# Designing a minibinder for a Glutamicibacter GNAT family N-acetyltransferase

Target sequence: MLLNDGKLSVQGRNYLVREARIEDLEQVIALMEQDEIRRAEHSGAAGGPEHYLEAFGEIDADPAHALIVLEGEGGKIVGTMQLTTLPSLARRAAKRMQIEAVRVASESRRSGLGTQMIRWAICDAEHKGISLIQLTSDAQRQDAHRFYQRLGFIPSHVGFKMRLATRP

Starting binder: SEMEEDDDELQELEQDGDDTVGSLEKRAAIIDKMLKKWGRKVRDAQARGAPKSEIKRLRDMLLKVLTGLMEMKARLAAQEALDAAAAQ

The predicted pose of the binder on its target:
């Protein structure tokens, strides 16, 4: 729980950057589902509200995880990202930060909000003494690759995924 | 009790058959206020170290409200799409 609350100004609008609270959950879910629907991914295998509530509880209980929201006018959540602090014995026990699940509301896209969110995360990592930030991006998302490279990320590694059998 | 009253109100809001966008929006806004209220109650109970049984009761109510809000917003989105198609 070392997240610094902060303010961002983008195109003359002010946003509050903070950890998500349980009452933000519906809005965060809506942001996640907005992108999945647009990719035409099947959502029938996704967990229902109970699974979201359980997942939020696990994230909230672990200080290594910070689910971040950007709150705009009227308490509207317009962006979210998940930050994870990863300990390591490598690199003289340096910690890393992993950024996941970056989402910006469709009505706020192309406003520079995504750029400012990632810059905020970089600053937060620097304040925490973290010297390495990592993320992965879908291999097919060329626009996302260009976005992160413009921000200084280097595509130096290949990500491998393996699907495993799910249990009920 | 407040929980029973809100549970009853949630059920009434969900069962109302008026599918106009205006009606669905108003009902979603009411359920959203419930979500914020019950979410705060869970968070406050956790912060004060309330008994696990109390936290479970509060989380069960929150789950009902979350489920109702997500369903109401899905109904709203569906009706908005129908209205947009009819206007073209």
């Amino acid at each position: 729980m070392l997240l610094n609350d902060g303010k961002l100004s983008v195109q003359g609008r002010n946003y509050l950057v903070r950890e998500a609270r349980i009452e933000d959950l519906e809005q965060v879910i809506a942001l996640m589902e907005q992108d999945e629907i647009r990719r035409a991914e099947h959502s029938g295998a996704a967990g229902g509200p109970e699974h979201y509530l359980e997942a939020f509880g696990e994230i909230d209980a672990d200080p290594a995880h910070a689910l971040i929201v950007l709150e705009g006018e009227g308490g509207k959540i317009v962006g979210t990202m998940q930050l994870t602090t990863l300990p390591s014995l490598a690199r003289r026990a340096a910690k890393r930060m992993q950024i996941e699940a970056v989402r910006v509301a469709s009505e706020s896209r192309r406003s520079g909000l995504g750029t400012q969110m990632i810059r905020w995360a970089i600053c937060d990592a620097e304040h925490k003494g973290i010297s390495l930030i990592q993320l992965t991006s879908d291999a097919q998302r060329q626009d996302a690759h260009r976005f992160y490279q413009r921000l200084g990320f280097i595509p130096s590694h290949v990500g491998f995924k393996m699907r495993l059998a799910t249990r009920p | 009790s407040e929980m029973e009253e809100d549970d009853d109100e949630l059920q009434e809001l969900e069962q109302d058959g008026d599918d106009t966008v205006g009606s669905l929006e108003k009902r979603a806004a009411i359920i959203d206020k419930m979500l914020k209220k019950w979410g705060r109650k869970v968070r406050d109970a956790q912060a004060r170290g309330a008994p696990k049984s109390e936290i479970k009761r509060l989380r069960d109510m929150l789950l009902k409200v979350l489920t109702g809000l997500m369903e109401m917003k899905a109904r709203l989105a569906a009706q908005e799409a129908l209205d947009a198609a009819a206007a073209q």

Every structure here, and every gain, loss or unchanged result, is computed rather than measured.

## Mutant 1

What happens when the binder's second helix takes V to A at position 42 and R to Q at position 43?

Prediction: The mutant scores below the starting design. R43 lies against target R21, despite their like charges, and forms a salt bridge with target E23. Neutral Q43 holds neither, and A42 loses valine's faint contact with target I22. The missing bridge is a plausible cause.

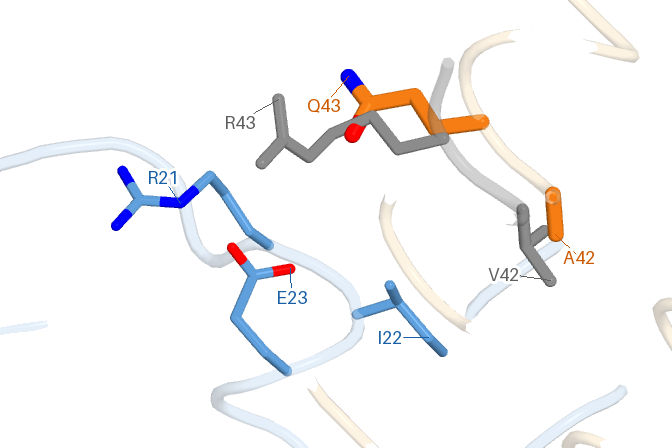
The swaps at 42 and 43 beside target R21, I22 and E23, with old side chains gray, new ones orange and target residues blue. Each close-up shows one of several predicted models, with close polar atoms joined by dashes; some don't hold up in repeat predictions, and the text doesn't count them.

## Mutant 2

How does the binder fare with R to M at position 40 and L to M at position 63?

Prediction: These swaps are expected to reduce affinity sharply. Both residues at 40 only graze target E23, while M63, on the third helix, meets target P49, E50 and L53 just as leucine does. The contacts do not explain the drop.

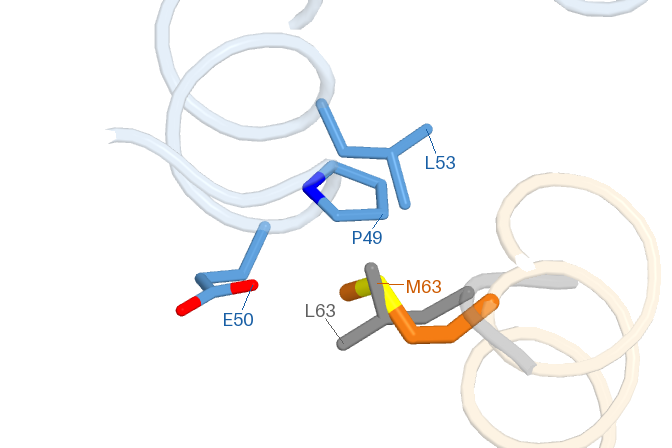
L to M at position 63, with target P49, E50 and L53.

## Mutant 3

What about R to Y at position 43 with R to K at position 59?

Prediction: This pair scores far below the starting design. Uncharged Y43 cannot replace the salt bridge to target E23 and also loses target R21. On the third helix, K59 gives up arginine's contact with target L53. Either loss could contribute.

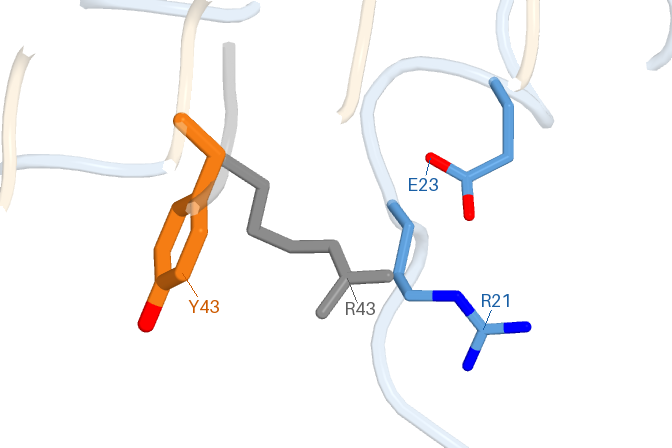
R to Y at position 43, with target R21 and E23.

## Mutant 4

What follows from L to E at position 63 and M to F at position 70?

Prediction: Affinity is expected to fall, and the binder shifts. E63 keeps target L53 but loses P49 and E50, whose negative charge may repel it. F70 retains target P49 and trades I29 for E26 and Y52. Binder K73 also loses its salt bridge to target E26.

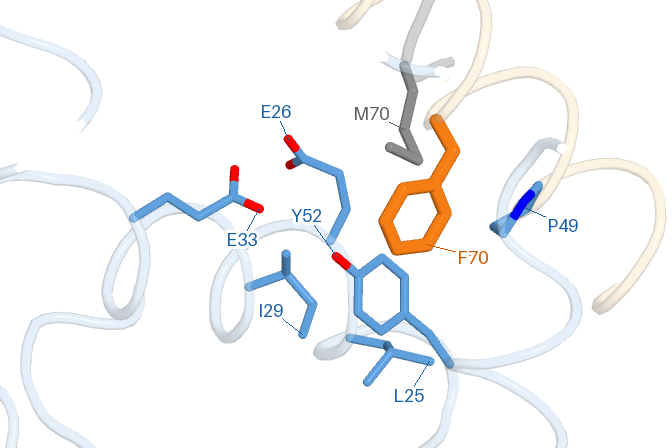
M to F at position 70, among target L25, E26, I29, E33, P49 and Y52.

## Mutant 5

How do L to V at position 35 and L to R at position 63 affect the binder?

Prediction: The mutant scores far below the starting design, with no reliable placement on the target. L35, on the second helix, originally just brushes target E23 and E26. L63 is more engaged, so putting a charge against target P49 and L53 may be the costlier swap.

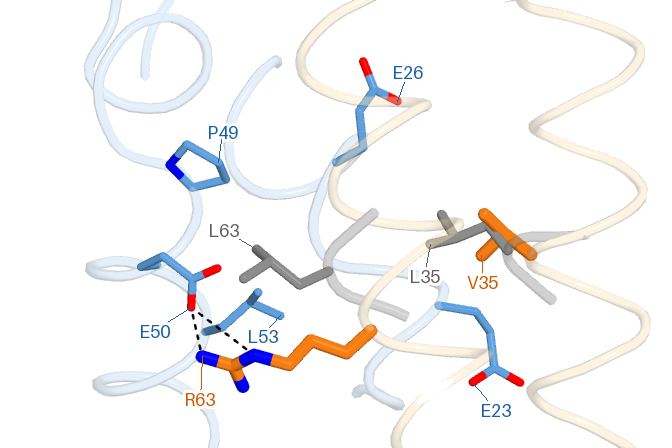
The swaps at 35 and 63, with target E23, E26, P49, E50 and L53.

## Mutant 6

What if the swaps are G to K at position 39 and R to M at position 59?

Prediction: They are expected to reduce affinity greatly, and the binding arrangement becomes uncertain. The original G39 sits close to target I22 and E23, perhaps leaving no room for lysine. The effect of replacing R59, which rests on target L53, cannot be separated.

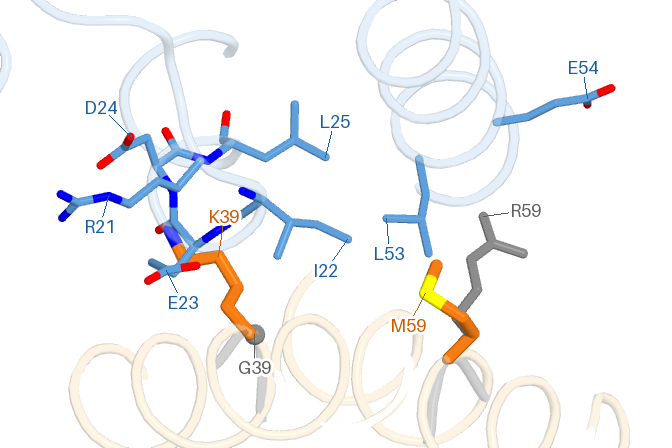
The swaps at 39 and 59, overlaid on the earlier pose near target I22, E23 and L53.

## Mutant 7

Where do L to T at position 62 and L to F at position 63 leave the design?

Prediction: It scores far below the start and lacks a dependable pose. L62 normally covers target I22, next to L63 on target P49, E50 and L53. A smaller, polar threonine beside a bulky ring may spoil this largely hydrophobic fit.

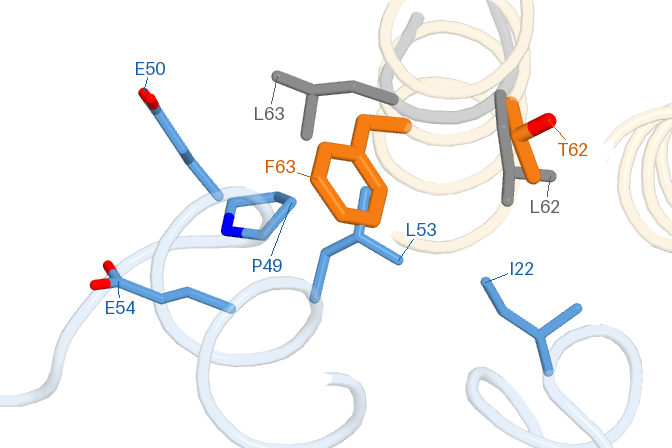
The swaps at 62 and 63, overlaid on the earlier pose near target I22, P49, E50 and L53.

## Mutant 8

What comes of R to N at position 40 and L to N at position 66?

Prediction: A large loss of affinity is expected, with no trustworthy complex. R40 hardly reaches target E23, whereas L66 nestles against target E26 and P49. Polar asparagine probably substitutes poorly for that leucine, though both swaps may matter.

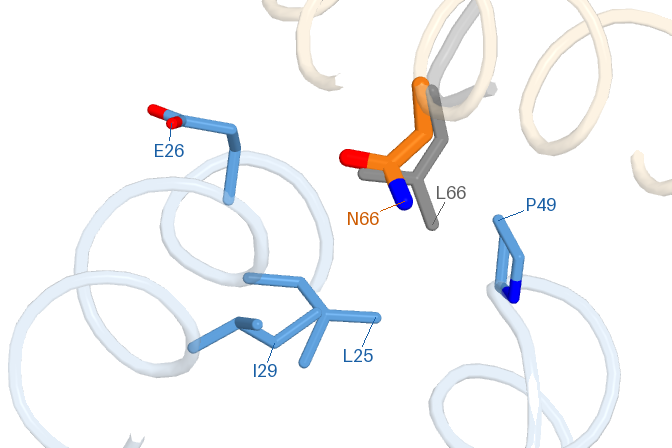
L to N at position 66, overlaid on the earlier pose near target L25, E26, I29 and P49.

## Mutant 9

How about L to Q at position 63 with T to M at position 67?

Prediction: The result scores far below the starting design. Q63 keeps only target L53, letting go of P49 and E50. M67 touches target P49 as threonine does, and binder L66 gains target L53. Position 63 again appears to prefer leucine.

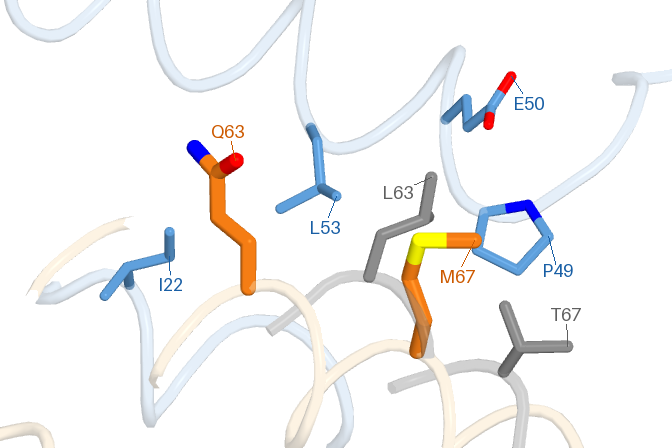
The swaps at 63 and 67, with target I22, P49, E50 and L53.

## Mutant 10

What is the effect of E to K at position 25 and R to L at position 59?

Prediction: Together they are expected to enhance affinity, and both carry forward in the best design so far. Binder position 25 has no lasting target contact either way. L59 lightly touches target I22 and L53, where arginine rests on L53. Leucine may suit these hydrophobic neighbours, and K25 may complement the acidic surface from a distance, but the contacts alone do not explain the gain.

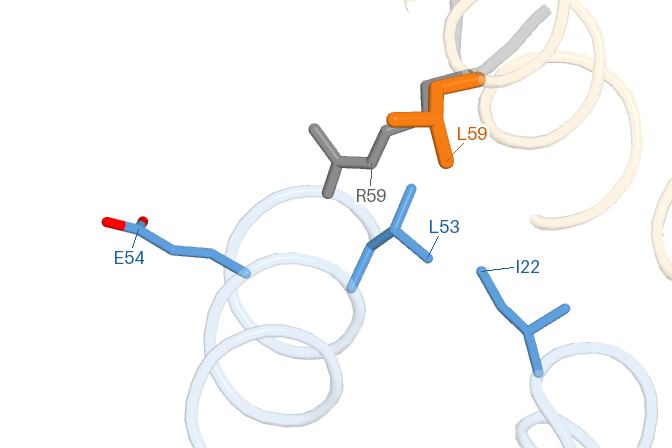
R to L at position 59, with target I22, L53 and E54.

## Mutant 11

What do I to L at position 31 and L to Y at position 35 do?

Prediction: The mutant scores above the best design so far and replaces it, so both swaps stay. Neither residue at binder position 31 holds the target. Y35 keeps leucine's contact with target E23 and adds a hydrogen bond to the backbone of target I22, a likely source of the gain.

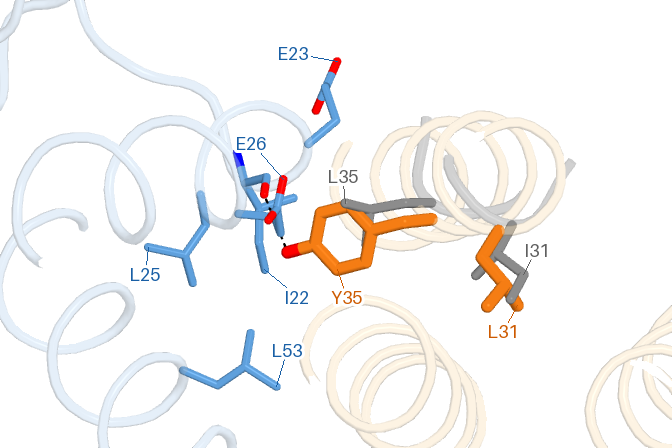
The swaps at 31 and 35, with target I22, E23, L25, E26 and L53.

## Mutant 12

What happens with Y to R at position 35 and L to K at position 59?

Prediction: This scores far below the best design so far. R35 bonds to the backbone of target E23 instead of I22, and K59 brings a charge against hydrophobic target I22. Binder K36 and L66 lose target E23 and E26 respectively, although binder M70 picks up E26. The new charges may unsettle the packing.

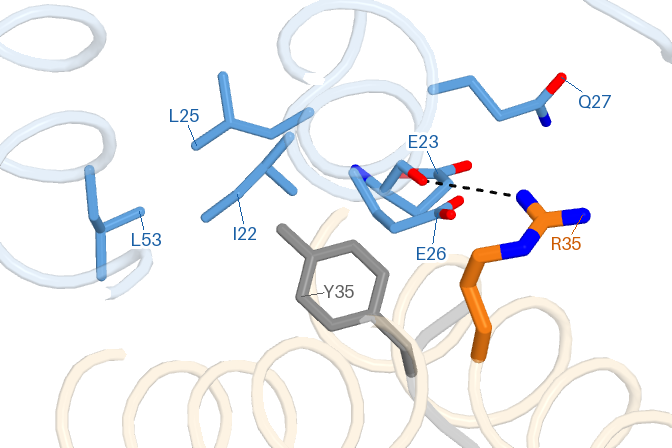
Y to R at position 35, with target I22, E23, L25, E26, Q27 and L53.

## Mutant 13

How does the design respond to Q to L at position 11 and Y to L at position 35?

Prediction: The pair is expected to reduce affinity relative to the best design so far. Position 11, on the binder's first helix, makes no stable target contact before or after. L35 still meets target E23 but cannot hydrogen-bond to the I22 backbone, which supports a role for tyrosine.

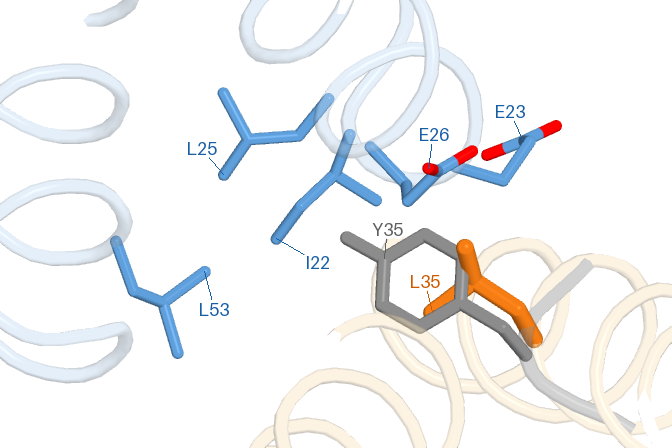
Y to L at position 35, with target I22, E23, L25, E26 and L53.

## Mutant 14

What about Y to F at position 35 with L to F at position 63?

Prediction: The mutant scores below the best design so far. F35 spreads over target E23, L25 and E26 but, lacking a hydroxyl, loses the bond to target I22. F63 keeps leucine's partners, target P49, E50 and L53. The missing bond or the bulkier fit could be responsible.

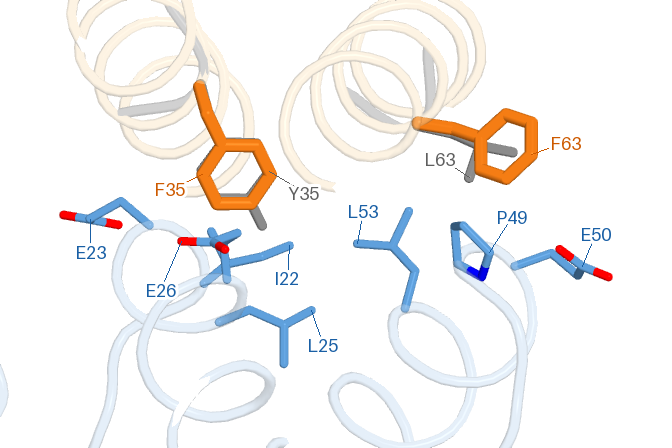
The swaps at 35 and 63, with target I22, E23, L25, E26, P49, E50 and L53.

## Mutant 15

What results from R to T at position 40 and R to K at position 43?

Prediction: Affinity is expected to drop steeply from the best design so far. T40 turns a glancing contact with target E23 into a hydrogen bond. K43 preserves the E23 salt bridge and stays near positive target R21, but no longer packs against it. Binder K36 also loses target E23. Keeping the charge at 43 seems insufficient in this pairing.

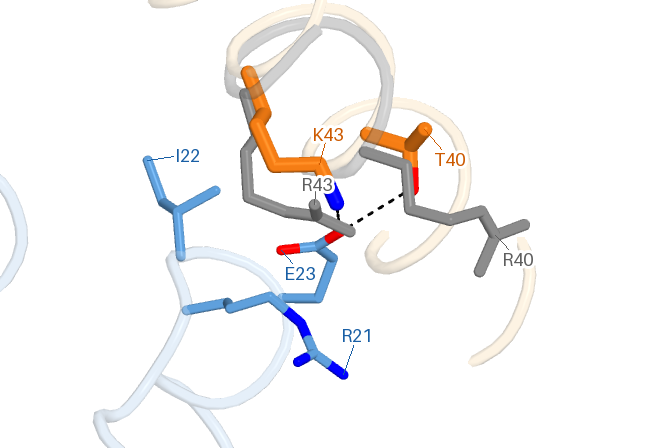
The swaps at 40 and 43, with target R21, I22 and E23.

## What does this target want from a binder?

The best design overall is mutant 11, which combines E to K at position 25, I to L at position 31, L to Y at position 35 and R to L at position 59. It scores far above the start, with a confidently modelled interface.

Final binder: SEMEEDDDELQELEQDGDDTVGSLKKRAAILDKMYKKWGRKVRDAQARGAPKSEIKRLLDMLLKVLTGLMEMKARLAAQEALDAAAAQ

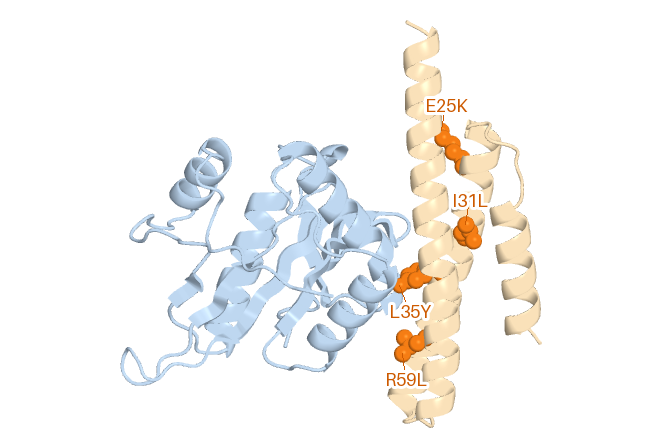
The final complex, with the target pale blue, the binder pale orange and side chains that differ from the start as orange spheres.

On the binder's third helix, the predictions favor hydrophobic side chains: L62 on target I22, L63 and L66 around target P49 and L53, and M70 on target I29, P49 and Y52. Alongside them, binder T67 meets target P49, while L69 and salt-bridging K73 hold target E26.

On the second helix, they favor Y35 for its hydrogen bond to the target I22 backbone, and R43 for packing on target R21 while pairing with E23, which binder K36 also touches.

They disfavor replacing binder R40, R43 or L63, enlarging G39, putting lysine at 59, and making 62 or 66 polar. Because every swap comes paired with another, these preferences for individual positions remain inferences.